Designing a nanobody against a periplasmic divalent cation tolerance protein

The target is the periplasmic divalent cation tolerance protein of Salinarimonadaceae: MDQPLFVYTTFPDVQTARRIAGLLVAEKLCACLNLLPGMHALYRHDGAVAEDTEVAAIVKTRAALADAVEARIRDAHPYDTPVFFRIDVTTADAATRAWLMAETGAT

The starting nanobody is: QVQLQESGGGSVQAGGSLKLSCAASGRGFANYNVGWFRQAPGQDREFVATIDYNGNTKYADSVKGRFTISRDNAKNTGYLQMNSLKPEDTAVYYCAAFRRKSAISLDYEFYWGQGTQVTVSS

This is the structural model for those sequences.
């Protein structure tokens, strides 16, 4: 049986984030995509700490679709190499699991 | 990877107009920022205009109000409409497609066309 999975990624702005999220939902690659604007990313660049304001995103999908989700985002993303992290979902309640599976074409 | 080819250059009298095109081949043109840069003999390449993947534009002060950058993603083409041309606009014009390398780098990857000559005579 397939398992719920979150894919974490980021976008440079809300317009880009909403466009790509719409593609994933419409193509049934995720049940939902949460967009969290106002995210401050701090990281080392050229020996100094750089800072960006971006949009964090949580893609609510299933494990069998994770590669397809990442490929679809990469195809439409304005960065050459977007970041992806996969977050295992230990459990989801029965109604949430059923919704996620139905909206991603598993049922 | 994107490959770019400019067209539409030529000679025109001062006050005239030209429209440059930048035809892209390869994948993902819609994801790139598109820019026009120019280089006169003996000078460094200088910024002219950009249009990002969301359609936002920026212009160099020297061309603002006279030049208009646009793009048509369905045709994989960028454009530069140049009005009220001056002899000082004479240069080789280069199209560029560029995008940020990653979420954790300020570096950009650039792809350049071969250039098209624009000559404005008095």
């Amino acid at each position: 049986m397939d398992q719920p999975l979150f894919v974490y990624t980021t976008f440079p702005d809300v317009q880009t984030a909403r466009r790509i999220a719409g593609l994933l939902v419409a193509e049934k690659l995720c049940a939902c995509l949460n967009l969290l604007p106002g995210m401050h990313a701090l990281y080392r660049h050229d020996g100094a700490v750089a800072e960006d304001t971006e949009v964090a995103a949580i893609v609510k999908t299933r494990a069998a679709l994770a590669d397809a989700v990442e490929a679809r985002i990469r195809d439409a993303h304005p960065y050459d190499t977007p970041v992806f992290f996969r977050i295992d979902v230990t459990t989801a309640d029965a109604a949430t699991r059923a919704w996620l599976m139905a909206e991603t074409g598993a049922t | 990877q994107v490959q770019l080819q400019e067209s539409g250059g030529g000679s025109v009298q001062a006050g005239g107009s030209l429209k440059l095109s930048c035809a892209a081949s390869g994948r993902g043109f819609a994801n790139y920022n598109v820019g026009w840069f120019r280089q006169a003999p003996g000078q460094d390449r200088e910024f002219v205009a950009t249009i990002d993947y969301n359609g936002n534009t920026k212009y160099a002060d020297s061309v603002k109000g006279r030049f208009t950058i646009s793009r048509d993603n369905a045709k994989n083409t960028g454009y530069l409409q140049m009005n009220s041309l001056k002899p000082e606009d004479t240069a080789v014009y280069y199209c560029a497609a560029f995008r940020r390398k990653s979420a954790i780098s300020l570096d950009y990857e650039f792809y350049w066309g071969q250039g098209t000559q624009v000559t404005v005579s008095s």

The binder's CDR1 loop meets target Asp75 to His77, and CDR2 meets target Asp13, Gln15 and Pro78. CDR3 follows the target loop from Pro78 to Val83 and reaches target strand residues Tyr43, His45 and Asp52. Numbering is sequential along each chain, and every swap is in the binder. All structures and binding effects here are computed, so experiments might show something different.

1. The first mutant has arginine in place of Tyr53, aspartate in place of Asn54, tyrosine in place of Arg99 and threonine in place of Ala103. The original residues touch target Asp13, Gln15 and the Pro78 loop. These swaps are predicted to impair binding severely. No reliable bound structure emerges, leaving the cause open.

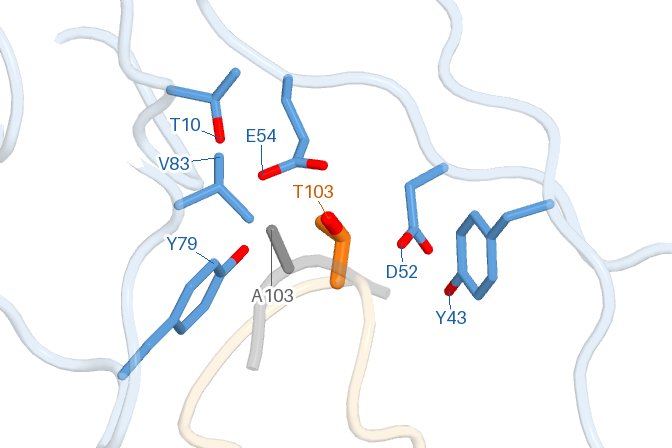
Threonine (orange) in place of Ala103 (gray), overlaid on the earlier pose near target Tyr79 and Val83 (blue). Throughout, dashed lines are the polar contacts of just the one model drawn; a bond that most other predictions lack is treated as absent in the text.

2. Next come methionine in place of Arg27, isoleucine in place of Asn54, aspartate in place of Ser102 and isoleucine in place of Leu106. The old residues contact target Asp75, Asp13, Thr81 and His45, respectively. The set is predicted to impair binding greatly. The nanobody's placement is too uncertain to blame any one swap.

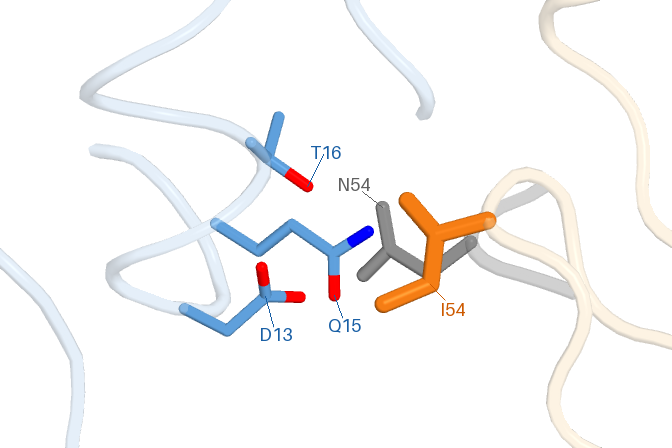
Isoleucine in place of Asn54, overlaid on the earlier pose near target Asp13, Gln15 and Thr16.

3. This mutant carries phenylalanine in place of Val34, tyrosine in place of Ile104 and proline in place of Leu106. Val34 has no lasting target contact, while Ile104 rests on target Tyr43 and Leu106 on target His45. The combination is predicted to improve binding and becomes the parent sequence, the basis for further swaps. Pro106 lies against both target rings, Tyr104 only grazes the target, and Phe34 stays off it. New hydrogen bonds elsewhere, to target Thr16, His45 and Thr81, may outweigh a lost salt bridge to target Asp75.

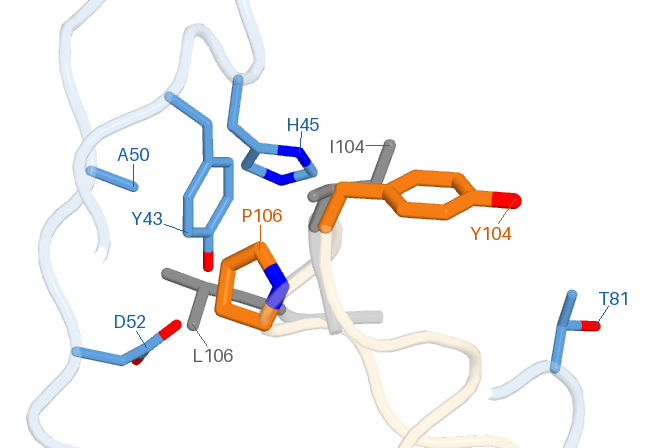
Proline in place of Leu106 and tyrosine in place of Ile104, near target Tyr43, His45 and Thr81.

4. Tryptophan goes in place of Asn54, glutamine in place of Arg99 and histidine in place of Lys101. The old residues' partners include target Asp13, Asp80 and Thr81, respectively. Binding is predicted to be greatly impaired. Trp54 loses the Asp13 hydrogen bond and Gln99 the Asp80 salt bridge, while His101 still bonds through its backbone. Their effects cannot be separated.

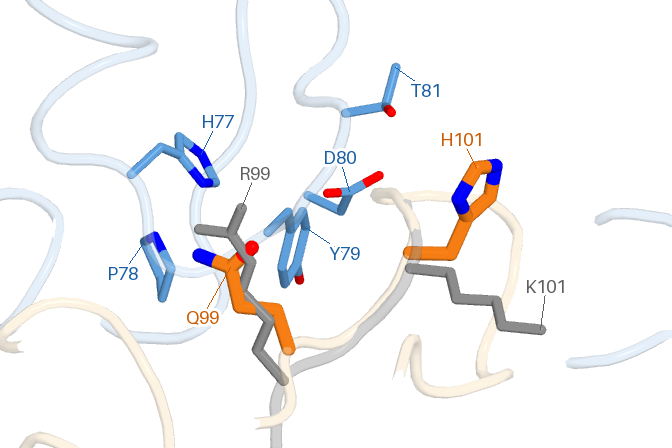
Glutamine in place of Arg99 and histidine in place of Lys101, along target His77 to Thr81.

5. Leucine stands in place of Tyr53, which hydrogen-bonds to target Asp13 and leans on target Pro78. This alone is predicted to impair binding sharply. Leu53 still touches the proline but has no hydroxyl for Asp13, suggesting that hydrophobic contact is not enough here.

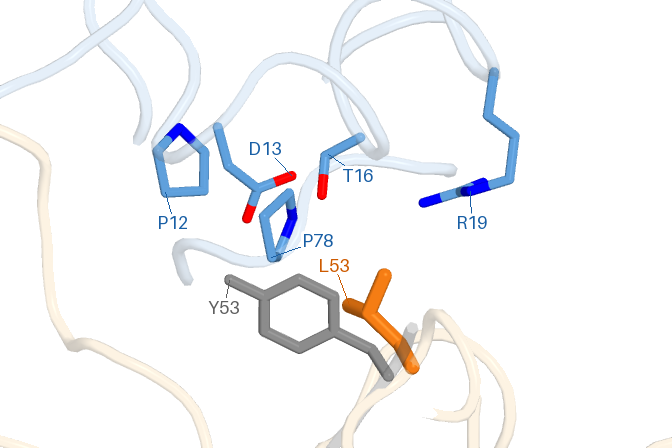
Leucine in place of Tyr53, near target Asp13 and Pro78.

6. Leucine returns in place of Pro106, which lies against target Tyr43 and His45. Predicted binding is about the same, and the parent sequence keeps proline. Leu106 touches target His45 and Ala50 and regains a backbone hydrogen bond to His45. The gain in mutant 3 therefore probably does not depend on proline.

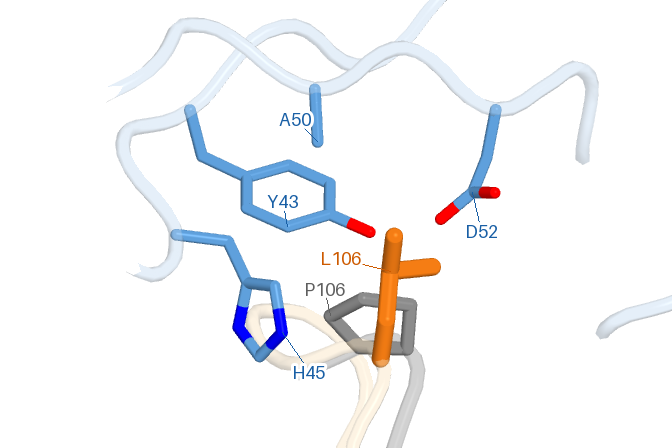
Leucine in place of Pro106, near target Tyr43, His45 and Ala50.

7. Phenylalanine goes in place of Tyr104, which brushes target Tyr43 and Thr81. The swap is predicted to leave binding essentially unchanged, so tyrosine stays. Phe104 settles against Thr81, and the hydroxyl appears dispensable.

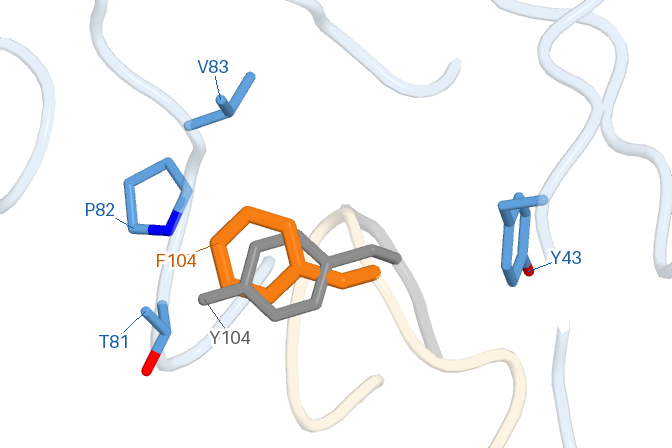
Phenylalanine in place of Tyr104, near target Tyr43 and Thr81.

8. This mutant has serine in place of Asn54, which hydrogen-bonds to target Asp13, Gln15 and Thr16. It is predicted to impair binding. Ser54 merely skims Gln15, probably because it is too short to reach the amide's partners.

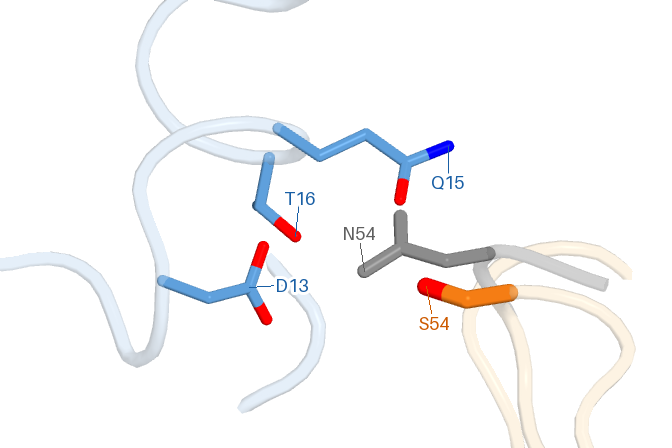
Serine in place of Asn54, near target Asp13, Gln15 and Thr16.

9. Leucine in place of Tyr53 is joined by phenylalanine in place of Arg100, asparagine in place of Lys101 and glutamine in place of Ser102. Tyr53 bonds to target Asp13 and Arg100 to target Tyr43 and Asp52, while the other two meet target Thr81. Together the swaps are predicted to impair binding severely. No dependable complex is modelled, though mutant 5 suggests that Leu53 could suffice to explain the loss.

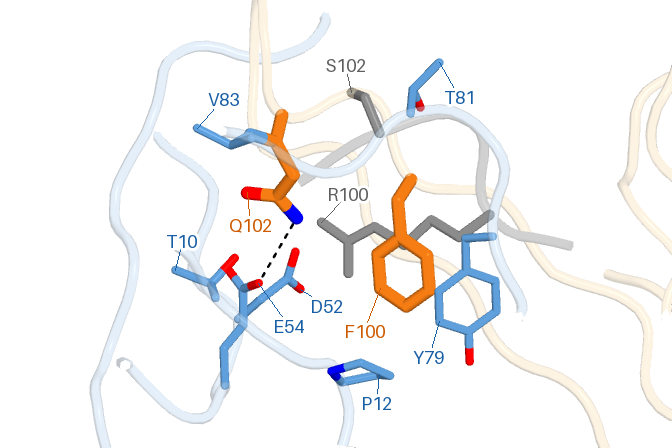
Phenylalanine in place of Arg100 and glutamine in place of Ser102, near target Asp52, Tyr79 and Thr81.

10. Isoleucine stands in place of Arg99, which lies along target Pro78, Tyr79 and Asp80 and forms a salt bridge with the last. This swap is predicted to improve binding and enters the parent sequence. Ile99 touches all three without the salt bridge, binder Asn31 gains a hydrogen bond to the backbone of target His77, and binder Glu109 no longer sits near the like-charged Asp80. A compact hydrophobic side chain seems to fit this loop better.

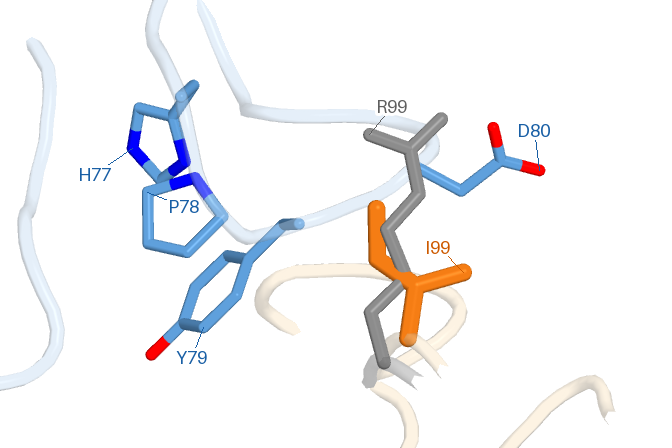
Isoleucine in place of Arg99, near target Pro78, Tyr79 and Asp80.

11. Glutamate goes in place of Asn54, threonine in place of Ser102 and serine in place of Pro106. The old residues' partners include target Asp13, Thr81 and Tyr43, respectively. The mutant is predicted to impair binding greatly. Thr102 adds a hydrogen bond, but Ser106 loses Tyr43 and Glu54 brings a negative charge beside Asp13, so repulsion plausibly contributes.

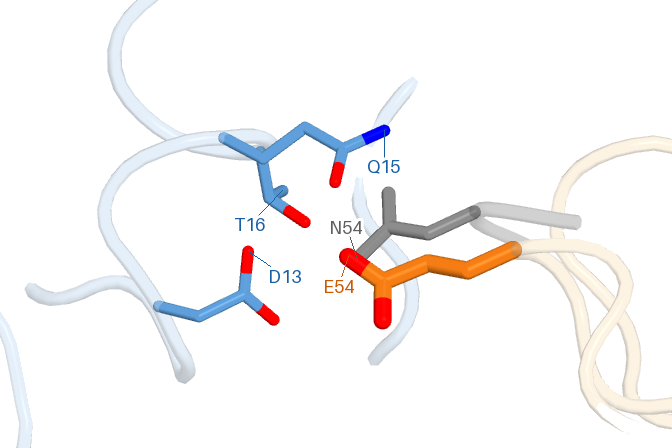
Glutamate in place of Asn54, near target Asp13, Gln15 and Thr16.

12. Here glycine stands in place of both Arg27 and Ser102, alanine in place of Asn54 and isoleucine in place of Arg100. In that order, the old residues graze target Asp75 and contact target Thr81, Asp13 and Asp52. Severely impaired binding is predicted. Ala54 loses its target contacts, and Ile100 keeps its backbone bond but gives up target Tyr43 and Asp52. These missing polar links are a likely cause.

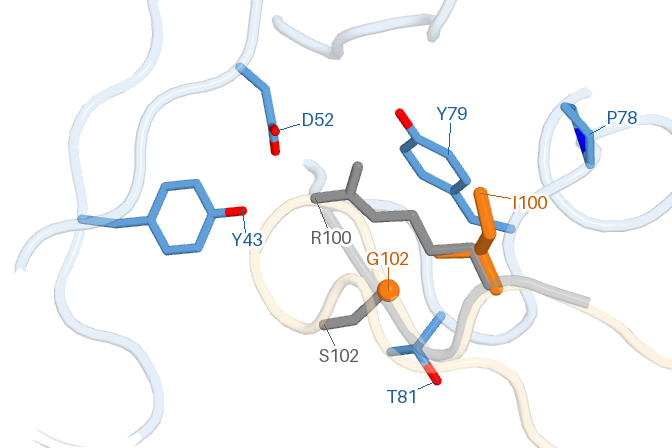
Isoleucine in place of Arg100 and glycine in place of Ser102, near target Tyr43, Asp52 and Thr81.

13. Arginine goes in place of Tyr53, which now touches target Pro12 and Pro78 while bonding to target Asp13. The swap is predicted to impair binding sharply. Arg53 reaches the backbone of target Ala76 but loses Pro12 and Asp13. It also approaches target Arg19, which probably repels it.

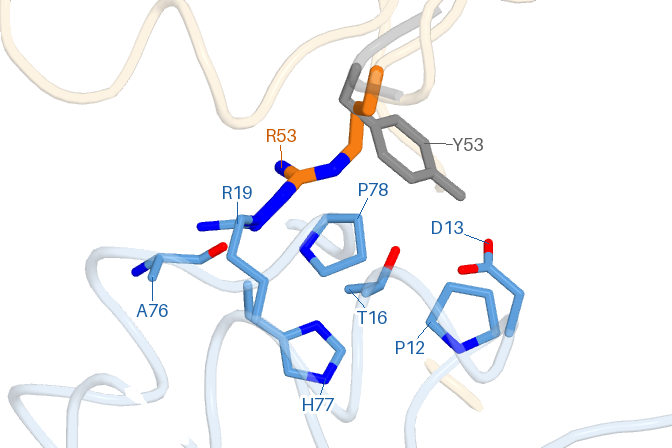
Arginine in place of Tyr53, near target Asp13, Arg19 and Pro78.

14. This mutant has arginine in place of Gly28, which makes no consistent target contact. Predicted binding hardly changes, and the parent sequence stays. Arg28 forms a salt bridge with target Asp80 and hydrogen bonds to the backbone of target His77 and Tyr79. The contacts do not explain the lack of gain.

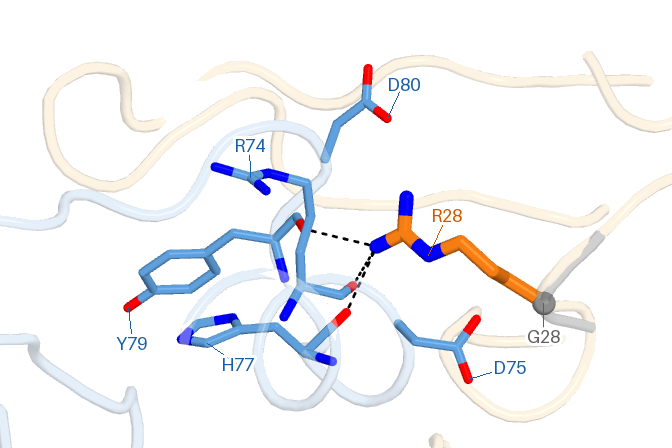
Arginine in place of Gly28, near target His77, Tyr79 and Asp80.

15. Arginine in place of Gly28 now accompanies aspartate in place of Ser105, serine in place of Glu109 and tyrosine in place of Phe110. Of the old residues, only Ser105 even brushes the target, at Tyr43 and His45. The set is predicted to improve binding and gives the new parent sequence. Arg28 repeats its bonds and adds one to the backbone of target Arg74, while the other three gain no contacts. Since arginine alone is neutral, the accompanying swaps seem to matter, perhaps through loop shape or charge.

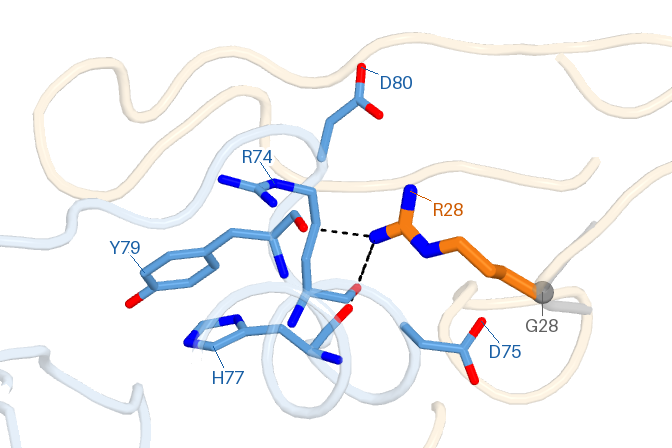
Arginine in place of Gly28, near target Arg74, His77, Tyr79 and Asp80.

16. Asparagine stands in place of Ile99, which rests on target Pro78, Tyr79 and Asp80. This is predicted to impair binding greatly. Asn99 bonds to the Pro78 backbone but loses the other two residues, and binder Arg28 loses its salt bridge. A small polar side chain apparently cannot replace the broader hydrophobic contact.

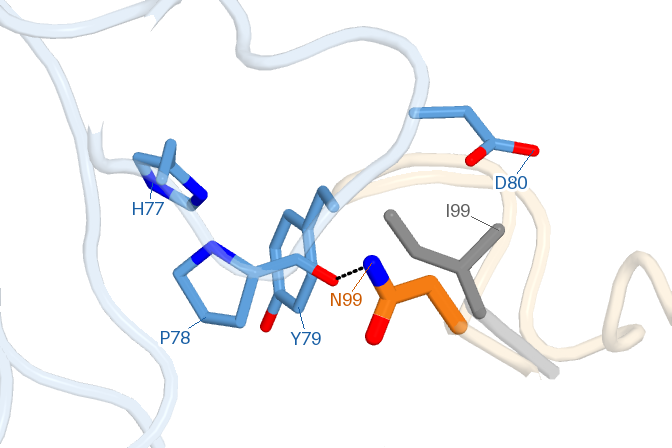
Asparagine in place of Ile99, near target Pro78, Tyr79 and Asp80.

The best design is mutant 15, which retains the swaps of mutants 3 and 10 and is predicted to bind far better than the starting nanobody: QVQLQESGGGSVQAGGSLKLSCAASGRRFANYNFGWFRQAPGQDREFVATIDYNGNTKYADSVKGRFTISRDNAKNTGYLQMNSLKPEDTAVYYCAAFIRKSAYDPDYSYYWGQGTQVTVSS

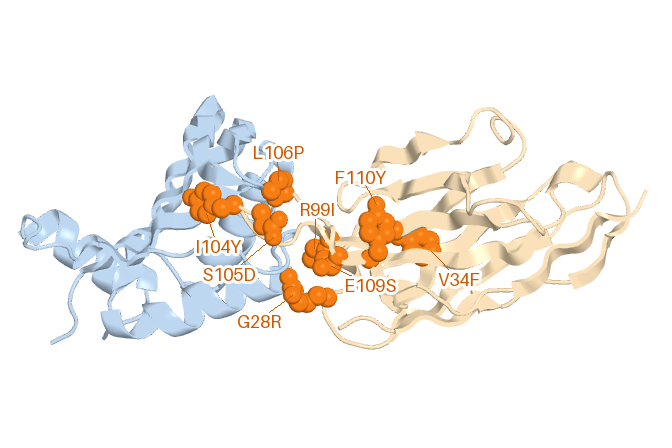
The final complex, with the target pale blue, the binder pale orange and changed side chains as orange spheres.

Against this target, the predictions favor binder Tyr53 and Asn54, which both hydrogen-bond to target Asp13, and a hydrophobic isoleucine at binder position 99 against target Pro78 to Asp80. With evidence only from combined swaps, they also favor keeping binder Arg100 for target Tyr43 and Asp52, and adding binder Arg28 together with Asp105, Ser109 and Tyr110. Binder position 104 accepts tyrosine or phenylalanine, and 106 proline or leucine. The predictions argue against leucine or arginine at binder position 53, short or acidic side chains at 54, and asparagine at 99.